# Substitutions in a nanobody directed at the small subunit of nitrite reductase

The target was the small subunit of a gammaproteobacterial nitrite reductase (NAD(P)H), taken as this sequence: MQRVCELSDLAPNSGVCALINNVQVAIFQLVDSKSQTSVYALSNWDPIGKANVMYRGLIGSISDEPVICSPLYKQHYSLVTGRCFESEEMHLSVYRCVVENQHVFVGLADAATFAA

The starting binder was a nanobody (VHH) of 123 residues: EVQLVESGGGVVQPGGSLRLSCAASGFIFRLYIMYWYRQAAGIERELIASILLDNSTKYVDSVKGRFTISRDNSENTMYLQMNSLRAEDTGLYYCASELLGARINSTEPNYYWGQGTLVTVSS

Predicted structure:
């Protein structure tokens, strides 16, 4: 897990890009309908658009699943699973994210190796 | 209220098979990474299998080729098919679930555990 930014660096319902071990990571803060806040970390690389642009996308929801809409070609990726709604074979990598003492930490390692 | 309930444990002879189930409720099952852990007496709990968000699977070397993790999102259930069981597979088997995002200002954990189901492999 690597410290990436402060929680205050994230605006509500928007994303930022961070560079972690030469990987561009898009980090999003969402506020749900119950005013609870969550943070998601995904690859900034849009595999359909072939560019590092995901942090600039529009945040939305499809069937109660939070999504990010690509700014280039308008496809939707799940912020939770990384799946593309329009193309079964496309996805974003999803990274483990933790917030401790107002600091955002992101882990790029395999999810299985993070399990205690 | 989140619940993970394991079942399918029992006593089996070496070389036998068991199928464990983990029934989940209280969360949107398809959005979570799911895990199987086991704990033998006097040993720390060991991760043995995982099924990731893209349905890819990972195994510890000691169970590769013998155990198969799977999930049925329509039934909110994860499974562990255990074949060619050995005495060293004896232990308490737990399912666990993990949300990769971070919750802020919430008392709910990102990681949930079941209570375990006992598997005994004895001759």
């Amino acid at each position: 897990m690597q410290r990436v930014c402060e929680l205050s660096d994230l605006a509500p319902n928007s994303g930022v890009c961070a560079l972690i071990n030469n990987v561009q990571v898009a980090i999003f803060q969402l506020v749900d309908s119950k005013s609870q806040t969550s943070v998601y970390a995904l690859s900034n690389w849009d595999p359909i658009g072939k560019a590092n642009v995901m942090y600039r996308g529009l945040i939305g929801s499809i069937s109660d699943e939070p999504v990010i809409c690509s700014p280039l070609y308008k496809q939707h990726y799940s912020l939770v699973t990384g799946r593309c709604f329009e193309s079964e074979e496309m996805h974003l990598s999803v990274y483990r994210c933790v917030v401790e003492n107002q600091h955002v930490f992101v882990g790029l390692a395999d999810a299985a190796t993070f399990a205690a | 209220e989140v619940q993970l309930v394991e079942s399918g444990g029992g006593v089996v002879q070496p070389g036998g098979s068991l199928r464990l189930s983990c029934a989940a409720s209280g969360f949107i099952f398809r959005l979570y990474i799911m895990y199987w852990y086991r704990q033998a007496a006097g040993i720390e709990r060991e991760l043995i299998a995982s099924i990731l968000l893209d349905n890819s699977t990972k195994y510890v070397d000691s169970v590769k080729g013998r155990f198969t993790i799977s999930r049925d999102n329509s039934e909110n259930t994860m499974y562990l098919q255990m074949n060619s069981l050995r005495a060293e597979d004896t232990g308490l088997y737990y399912c666990a679930s993990e949300l990769l995002g971070a919750r802020i200002n919430s008392t709910e954990p990102n990681y949930y555990w079941g209570q375990g189901t006992l598997v005994t492999v004895s001759s």

The site comprised strand residues T37–Y40, E65 and R96–V99 of the target, together with nearby loops. In the starting model, the binder's CDR3 made backbone hydrogen bonds from L100, A102 and I104 to target C97, V39 and T37, respectively. Salt bridges joined binder E98 to target R96 and binder R30 to target E65, while binder L31 and L53 lay against target V80 and T81.

All structures and changes in binding were computed, and none was checked by experiment. Numbering runs sequentially along each chain and follows no antibody scheme. Every substitution was in the binder, and each mutant was compared with its parent, the best design up to that point.

## G101D

All told, the G101D mutant was predicted to bind more weakly. The glycine had only grazed target V39, Y40 and C97, and the mutant could not be placed reliably on the target. A carboxylate is costly to strip of water and may have found little compensation beside these uncharged residues. The starting design remained the parent.

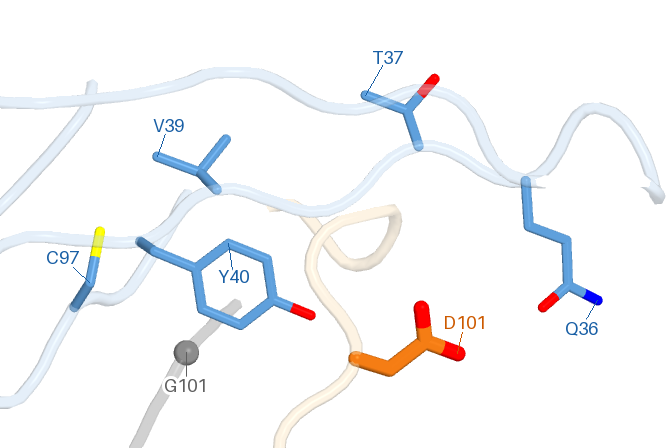
G101D laid onto the parent's pose, with the old side chain in gray, the new one in orange, and target Q36, T37, V39, Y40 and C97 in blue. Dashes in these pictures mark polar contacts in a single prediction; the text follows the consensus of the predictions, so the two can differ.

## G101A

In essence, G101A pushed predicted binding upward. Where glycine had made only glancing contact, alanine packed against target Y40. A methyl group adds nonpolar surface and also restricts the backbone, and either effect could have helped in a loop held by main-chain hydrogen bonds. This mutant became the parent.

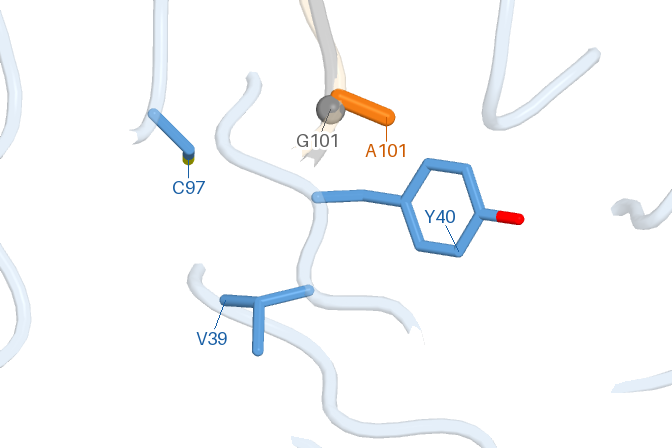
G101A beside target V39, Y40 and C97.

## L100V

The L100V mutant looked like a worse binder than its parent in the calculations. Leucine had rested on target V94, Y95 and R96 while its backbone bonded to target C97, but valine gave no dependable model of the complex. Branching at the β-carbon puts bulk next to the main chain, which may have been awkward here. Leucine was retained.

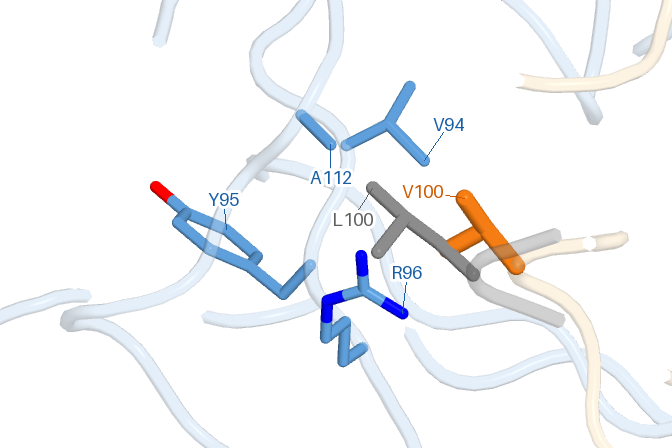
L100V with target V94, Y95, R96 and A112.

## L52P

The expectation from modelling was that L52P left binding unchanged. This CDR2 leucine had just brushed target A111, and proline made no persistent contact. Elsewhere, binder Y35 and L47 settled against target A112, with Y35 also hydrogen-bonding to its backbone. These additions brought no evident advantage, and the substitution was set aside.

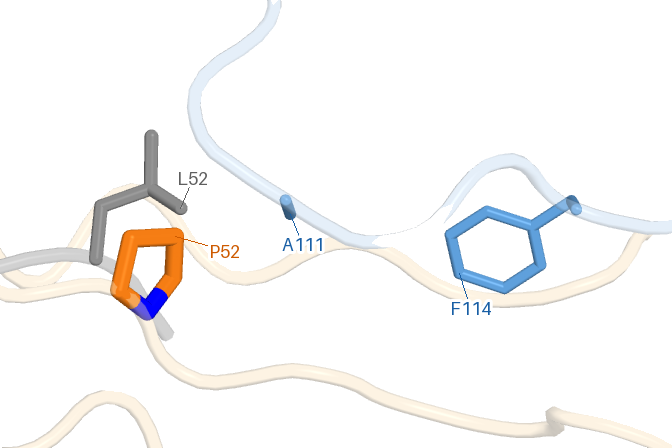
L52P near target A111 and F114.

## S106T

With S106T in place, the nanobody was predicted to bind as before. Neither serine nor threonine at this CDR3 position kept in touch with the target, so the extra methyl group presumably had nothing to act on. The parent was kept.

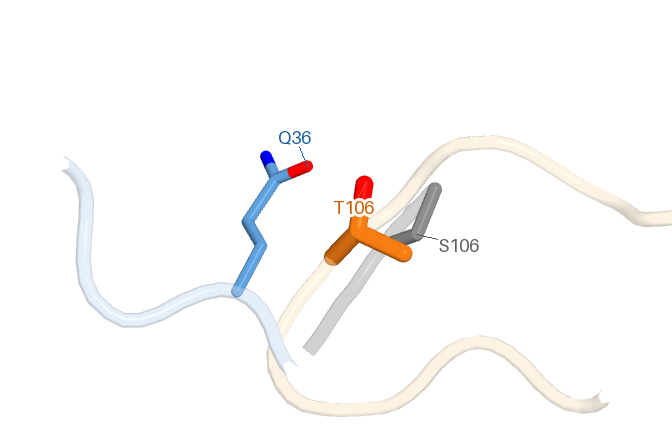
S106T with target Q36.

## A102R

A102R in the binder greatly weakened computed binding. The alanine had fitted against target C97 and V98 and shared a backbone hydrogen bond with target V39. No convincing arrangement emerged for arginine. Its long, charged side chain probably could not be housed where the two backbones approached so closely, and it was not carried forward.

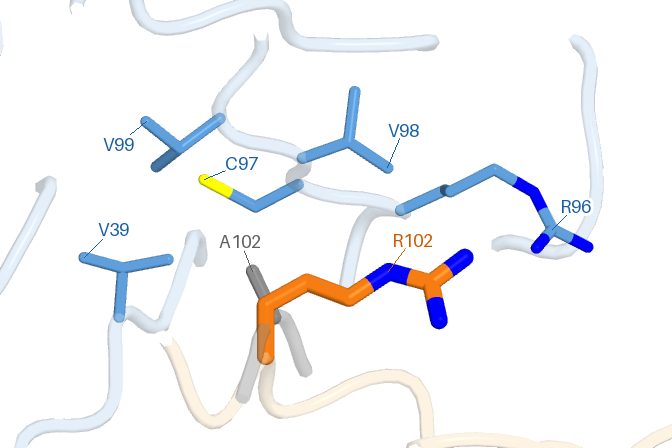
A102R among target V39, R96, C97, V98 and V99.

## A102F

Overall, the A102F mutant was modelled as binding more weakly. Alanine's fit against target C97 and V98 gave way to an uncertain placement of the nanobody. Because phenylalanine is nonpolar, the result suggested that bulk was a problem here even without charge. Alanine stayed.

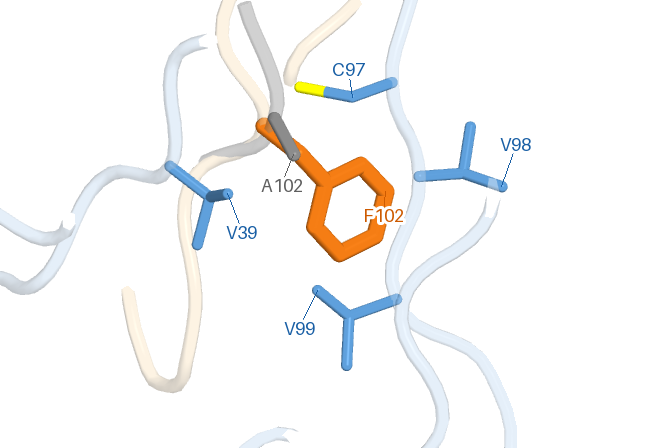
A102F beside target V39, C97, V98 and V99.

## L100N

Essentially, L100N moved predicted binding in neither direction. Asparagine only skimmed the target, losing leucine's packing on target V94–R96 and the backbone bond to target C97. New contacts of binder I28 with target D64 and binder L53 with target V80 may have compensated. Asparagine, like leucine, is unbranched at the β-carbon, which might explain why it was tolerated when valine was not. The parent was unchanged.

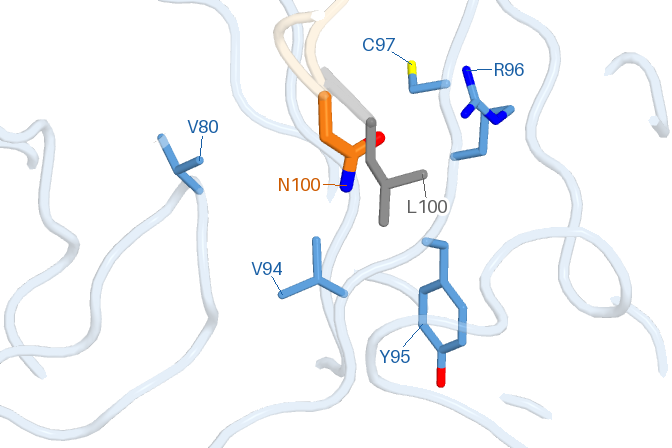
L100N with target V80, V94, Y95, R96 and C97.

## L31K

By prediction, the L31K mutant appeared to be a better binder than its parent. Lysine at this CDR1 position lay against target V80 as leucine had, and binder I104 gained a backbone hydrogen bond to target Q36. Lysine's methylene groups can preserve nonpolar packing, and its charge may have suited nearby target E65, although no salt bridge between them was seen. L31K joined G101A in the parent.

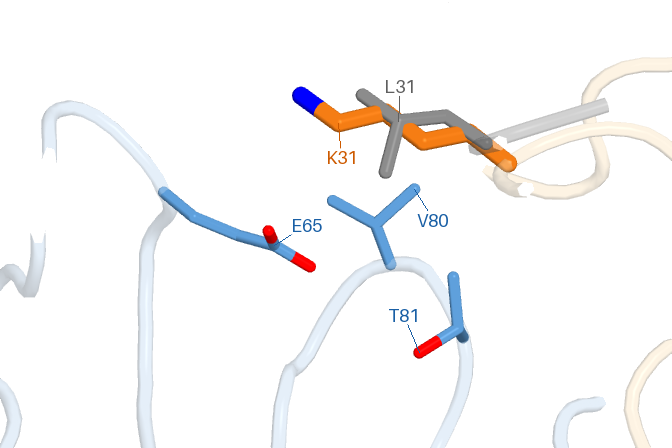
L31K beside target E65, V80 and T81.

## D54S/A101W/R103L

The calculations suggested that D54S/A101W/R103L weakened binding severely. In the parent, binder D54 had contacted target H91, binder A101 had met target Y40, and binder R103 had lightly touched target Q36–S38. The mutant had no well-defined bound position. Tryptophan may have been too large, but its effect could not be separated from the other changes. None was kept.

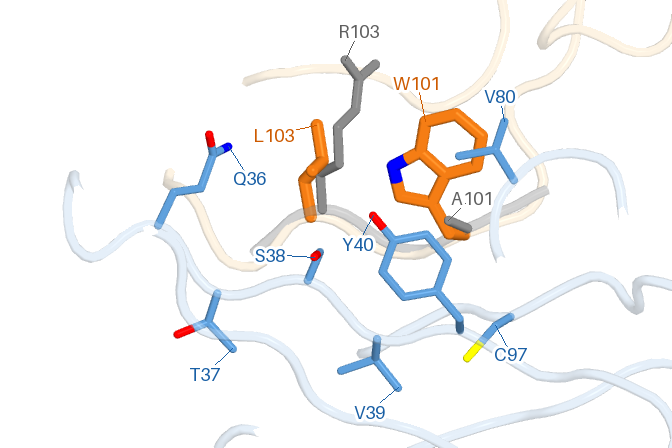
A101W and R103L with target Q36–Y40, V80 and C97.

## L53W/L100I

Once it carried L53W/L100I, the nanobody was expected to bind far more loosely. Binder L53 had covered target T81 and V94, adjoining the patch under binder L100, and no trustworthy complex was obtained after both were replaced. Isoleucine shares valine's β-branch, though crowding by tryptophan was also plausible. Both leucines were retained.

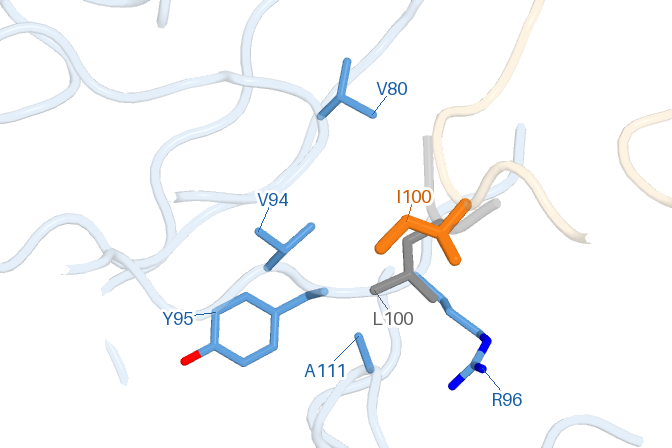
L100I with target V80, V94, Y95, R96 and A111.

## A101G

A101G in the binder weakened predicted binding. Restoring glycine exchanged the packing on target Y40 for marginal contact with target V39, Y40 and C97. The methyl group thus appeared to matter in the K31 background too, and alanine was kept.

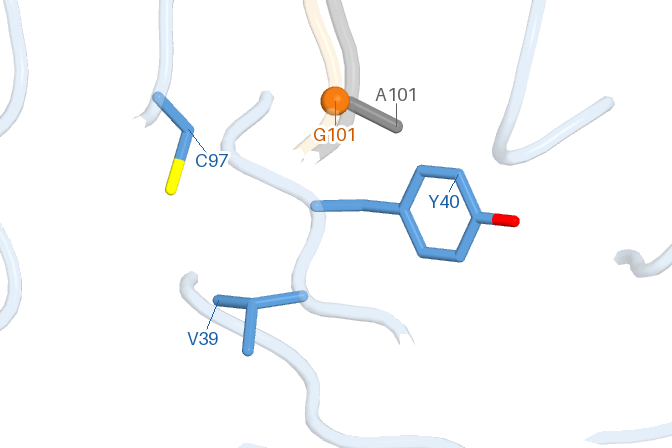
A101G beside target V39, Y40 and C97.

## E98Q/R103Y

Taken as a whole, the E98Q/R103Y mutant was computed to bind much more weakly. Binder E98 had both leaned on target R96 and formed a salt bridge with it, whereas binder R103 had scarcely reached the target. The mutant could not be positioned with confidence. Loss of the charge pair to a neutral glutamine was a likely cause, although neither substitution was tested alone. The parent stood.

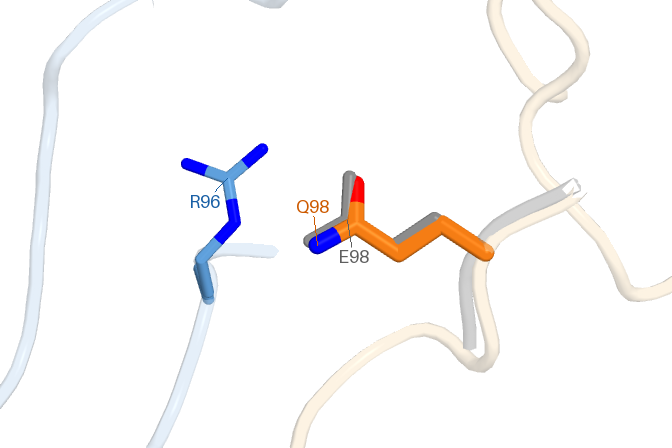
E98Q laid onto the parent's pose, next to target R96.

## I33V/Y111F

In short, I33V/Y111F raised predicted binding. In CDR1, valine gave up isoleucine's faint contact with target A111. In CDR3, binder Y111 had lacked a lasting partner, but phenylalanine packed against target F114. Removing the hydroxyl may have let the ring settle on this nonpolar neighbor, though the gain could be assigned only to the pair. Both entered the parent.

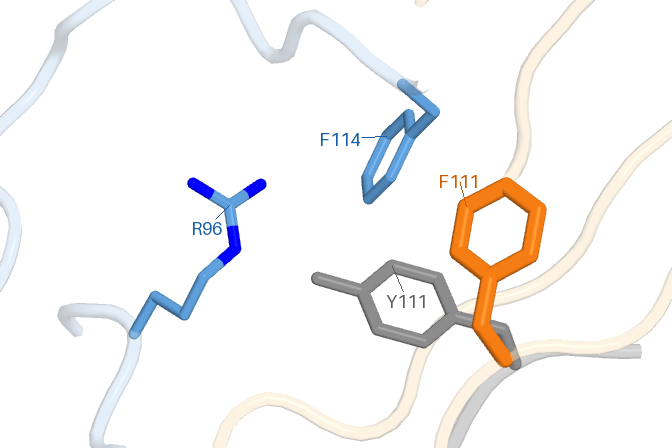
Y111F with target R96 and F114.

## K31Y/L100M/A101M

The K31Y/L100M/A101M mutant emerged from modelling as a better binder than its parent. Binder Y31 spread over target E65, V80 and T81, where lysine had engaged only V80. Binder M100 preserved leucine's packing and the backbone bond to target C97, and binder M101 remained against target Y40. The bond from binder I104 to target Q36 was lost.

A broad ring and flexible, unbranched methionines plausibly fitted these surfaces well, but their separate contributions were unresolved. All three were carried forward.

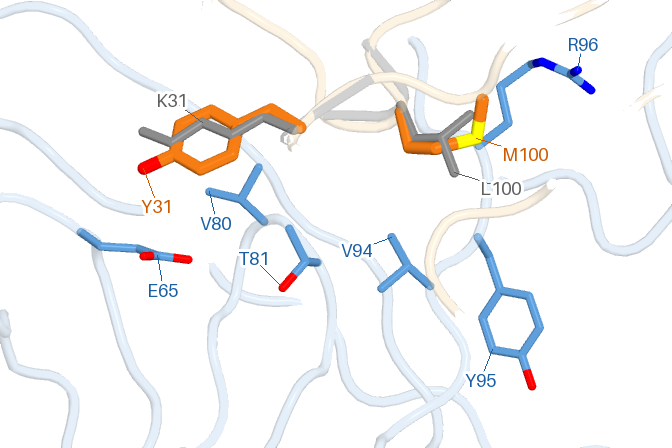
L100M and K31Y with target E65, V80, T81, V94, Y95 and R96.

## S50T/L52V/D54L

The estimate was that S50T/L52V/D54L, all in CDR2, left predicted binding unchanged. Binder L54 kept aspartate's contact with target H91 and added target R83, while binder T50 and V52 came just within reach of target A111. Binder Y35 gained a hydrogen bond to the backbone of target A112, and binder L47 and K58 met target F114.

Against this, binder Y31, K58 and M100 lost their packing on target T81, D110 and V94, respectively. Gains and losses seemed to cancel, and the parent was retained.

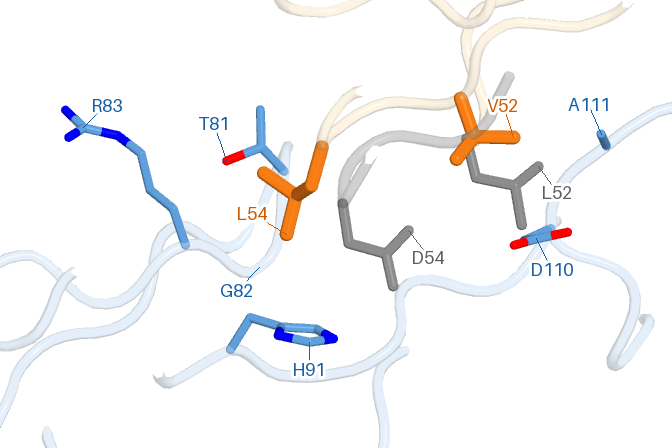
D54L and L52V with target T81, G82, R83, H91, D110 and A111.

## M101Y/A102V

With M101Y/A102V introduced, the nanobody was expected to bind much as before. Tyrosine reached beyond target Y40 to target S38 and V80. Valine kept the backbone bond to target V39 and the contact with target C97, but packed on target V39 instead of V98. A modest enlargement at binder position 102 therefore seemed tolerable, at least in this pairing. Neither substitution was taken up.

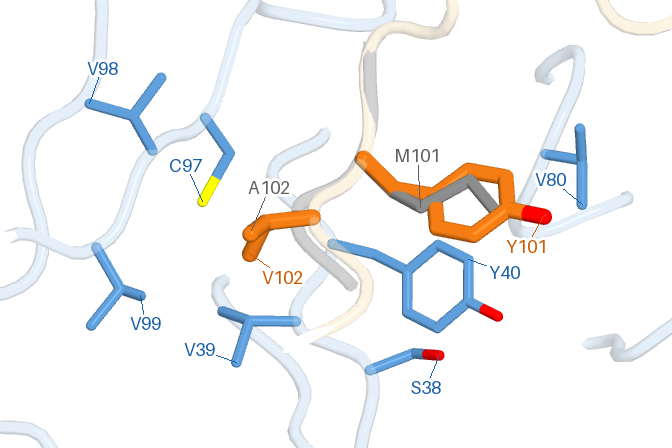
A102V and M101Y with target S38, V39, Y40, V80, C97, V98 and V99.

## The resulting design and the target's preferences

The best design of the series was L31Y/I33V/L100M/G101M/Y111F relative to the start. It was predicted to bind far better than the starting nanobody, and its interface was modelled with confidence.

Its sequence was: EVQLVESGGGVVQPGGSLRLSCAASGFIFRYYVMYWYRQAAGIERELIASILLDNSTKYVDSVKGRFTISRDNSENTMYLQMNSLRAEDTGLYYCASELMMARINSTEPNFYWGQGTLVTVSS

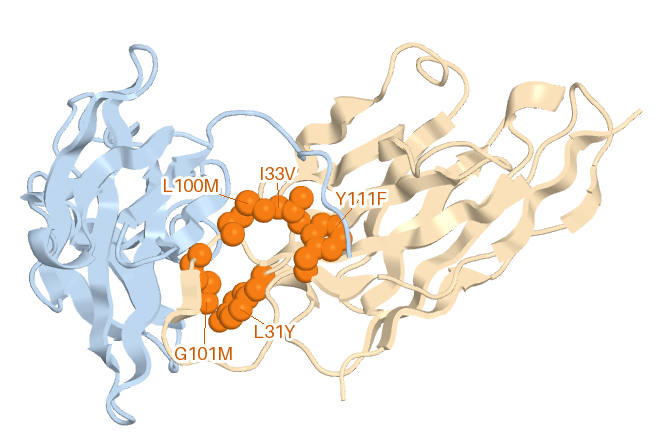
The whole final complex, with the target in pale blue, the binder in pale orange, and side chains that differ from the start as orange spheres.

The predictions favored a CDR3 whose backbone bonded to target T37, V39 and C97, with binder I104 resting on target T37 and V99 and an acidic binder residue 98 facing target R96. Binder position 100 suited methionine or leucine and tolerated asparagine. Position 101 benefited from an uncharged side chain on target Y40, such as alanine or methionine, and position 102 needed to stay small.

Around this core, the favored design placed binder Y31 across target E65, V80 and T81, binder L53 on target T81 and V94, and binder F111 on target F114. Binder R30 and K58 formed salt bridges with target E65 and D110, respectively, although neither was varied.

In the binder, the predictions disfavored valine at 100, glycine or aspartate at 101, and phenylalanine or especially arginine at 102. Tryptophan at 53 or 101, isoleucine at 100, glutamine at 98, serine at 54 and replacement of R103 appeared only in combinations that fared very poorly, so they warranted caution without being individually excluded.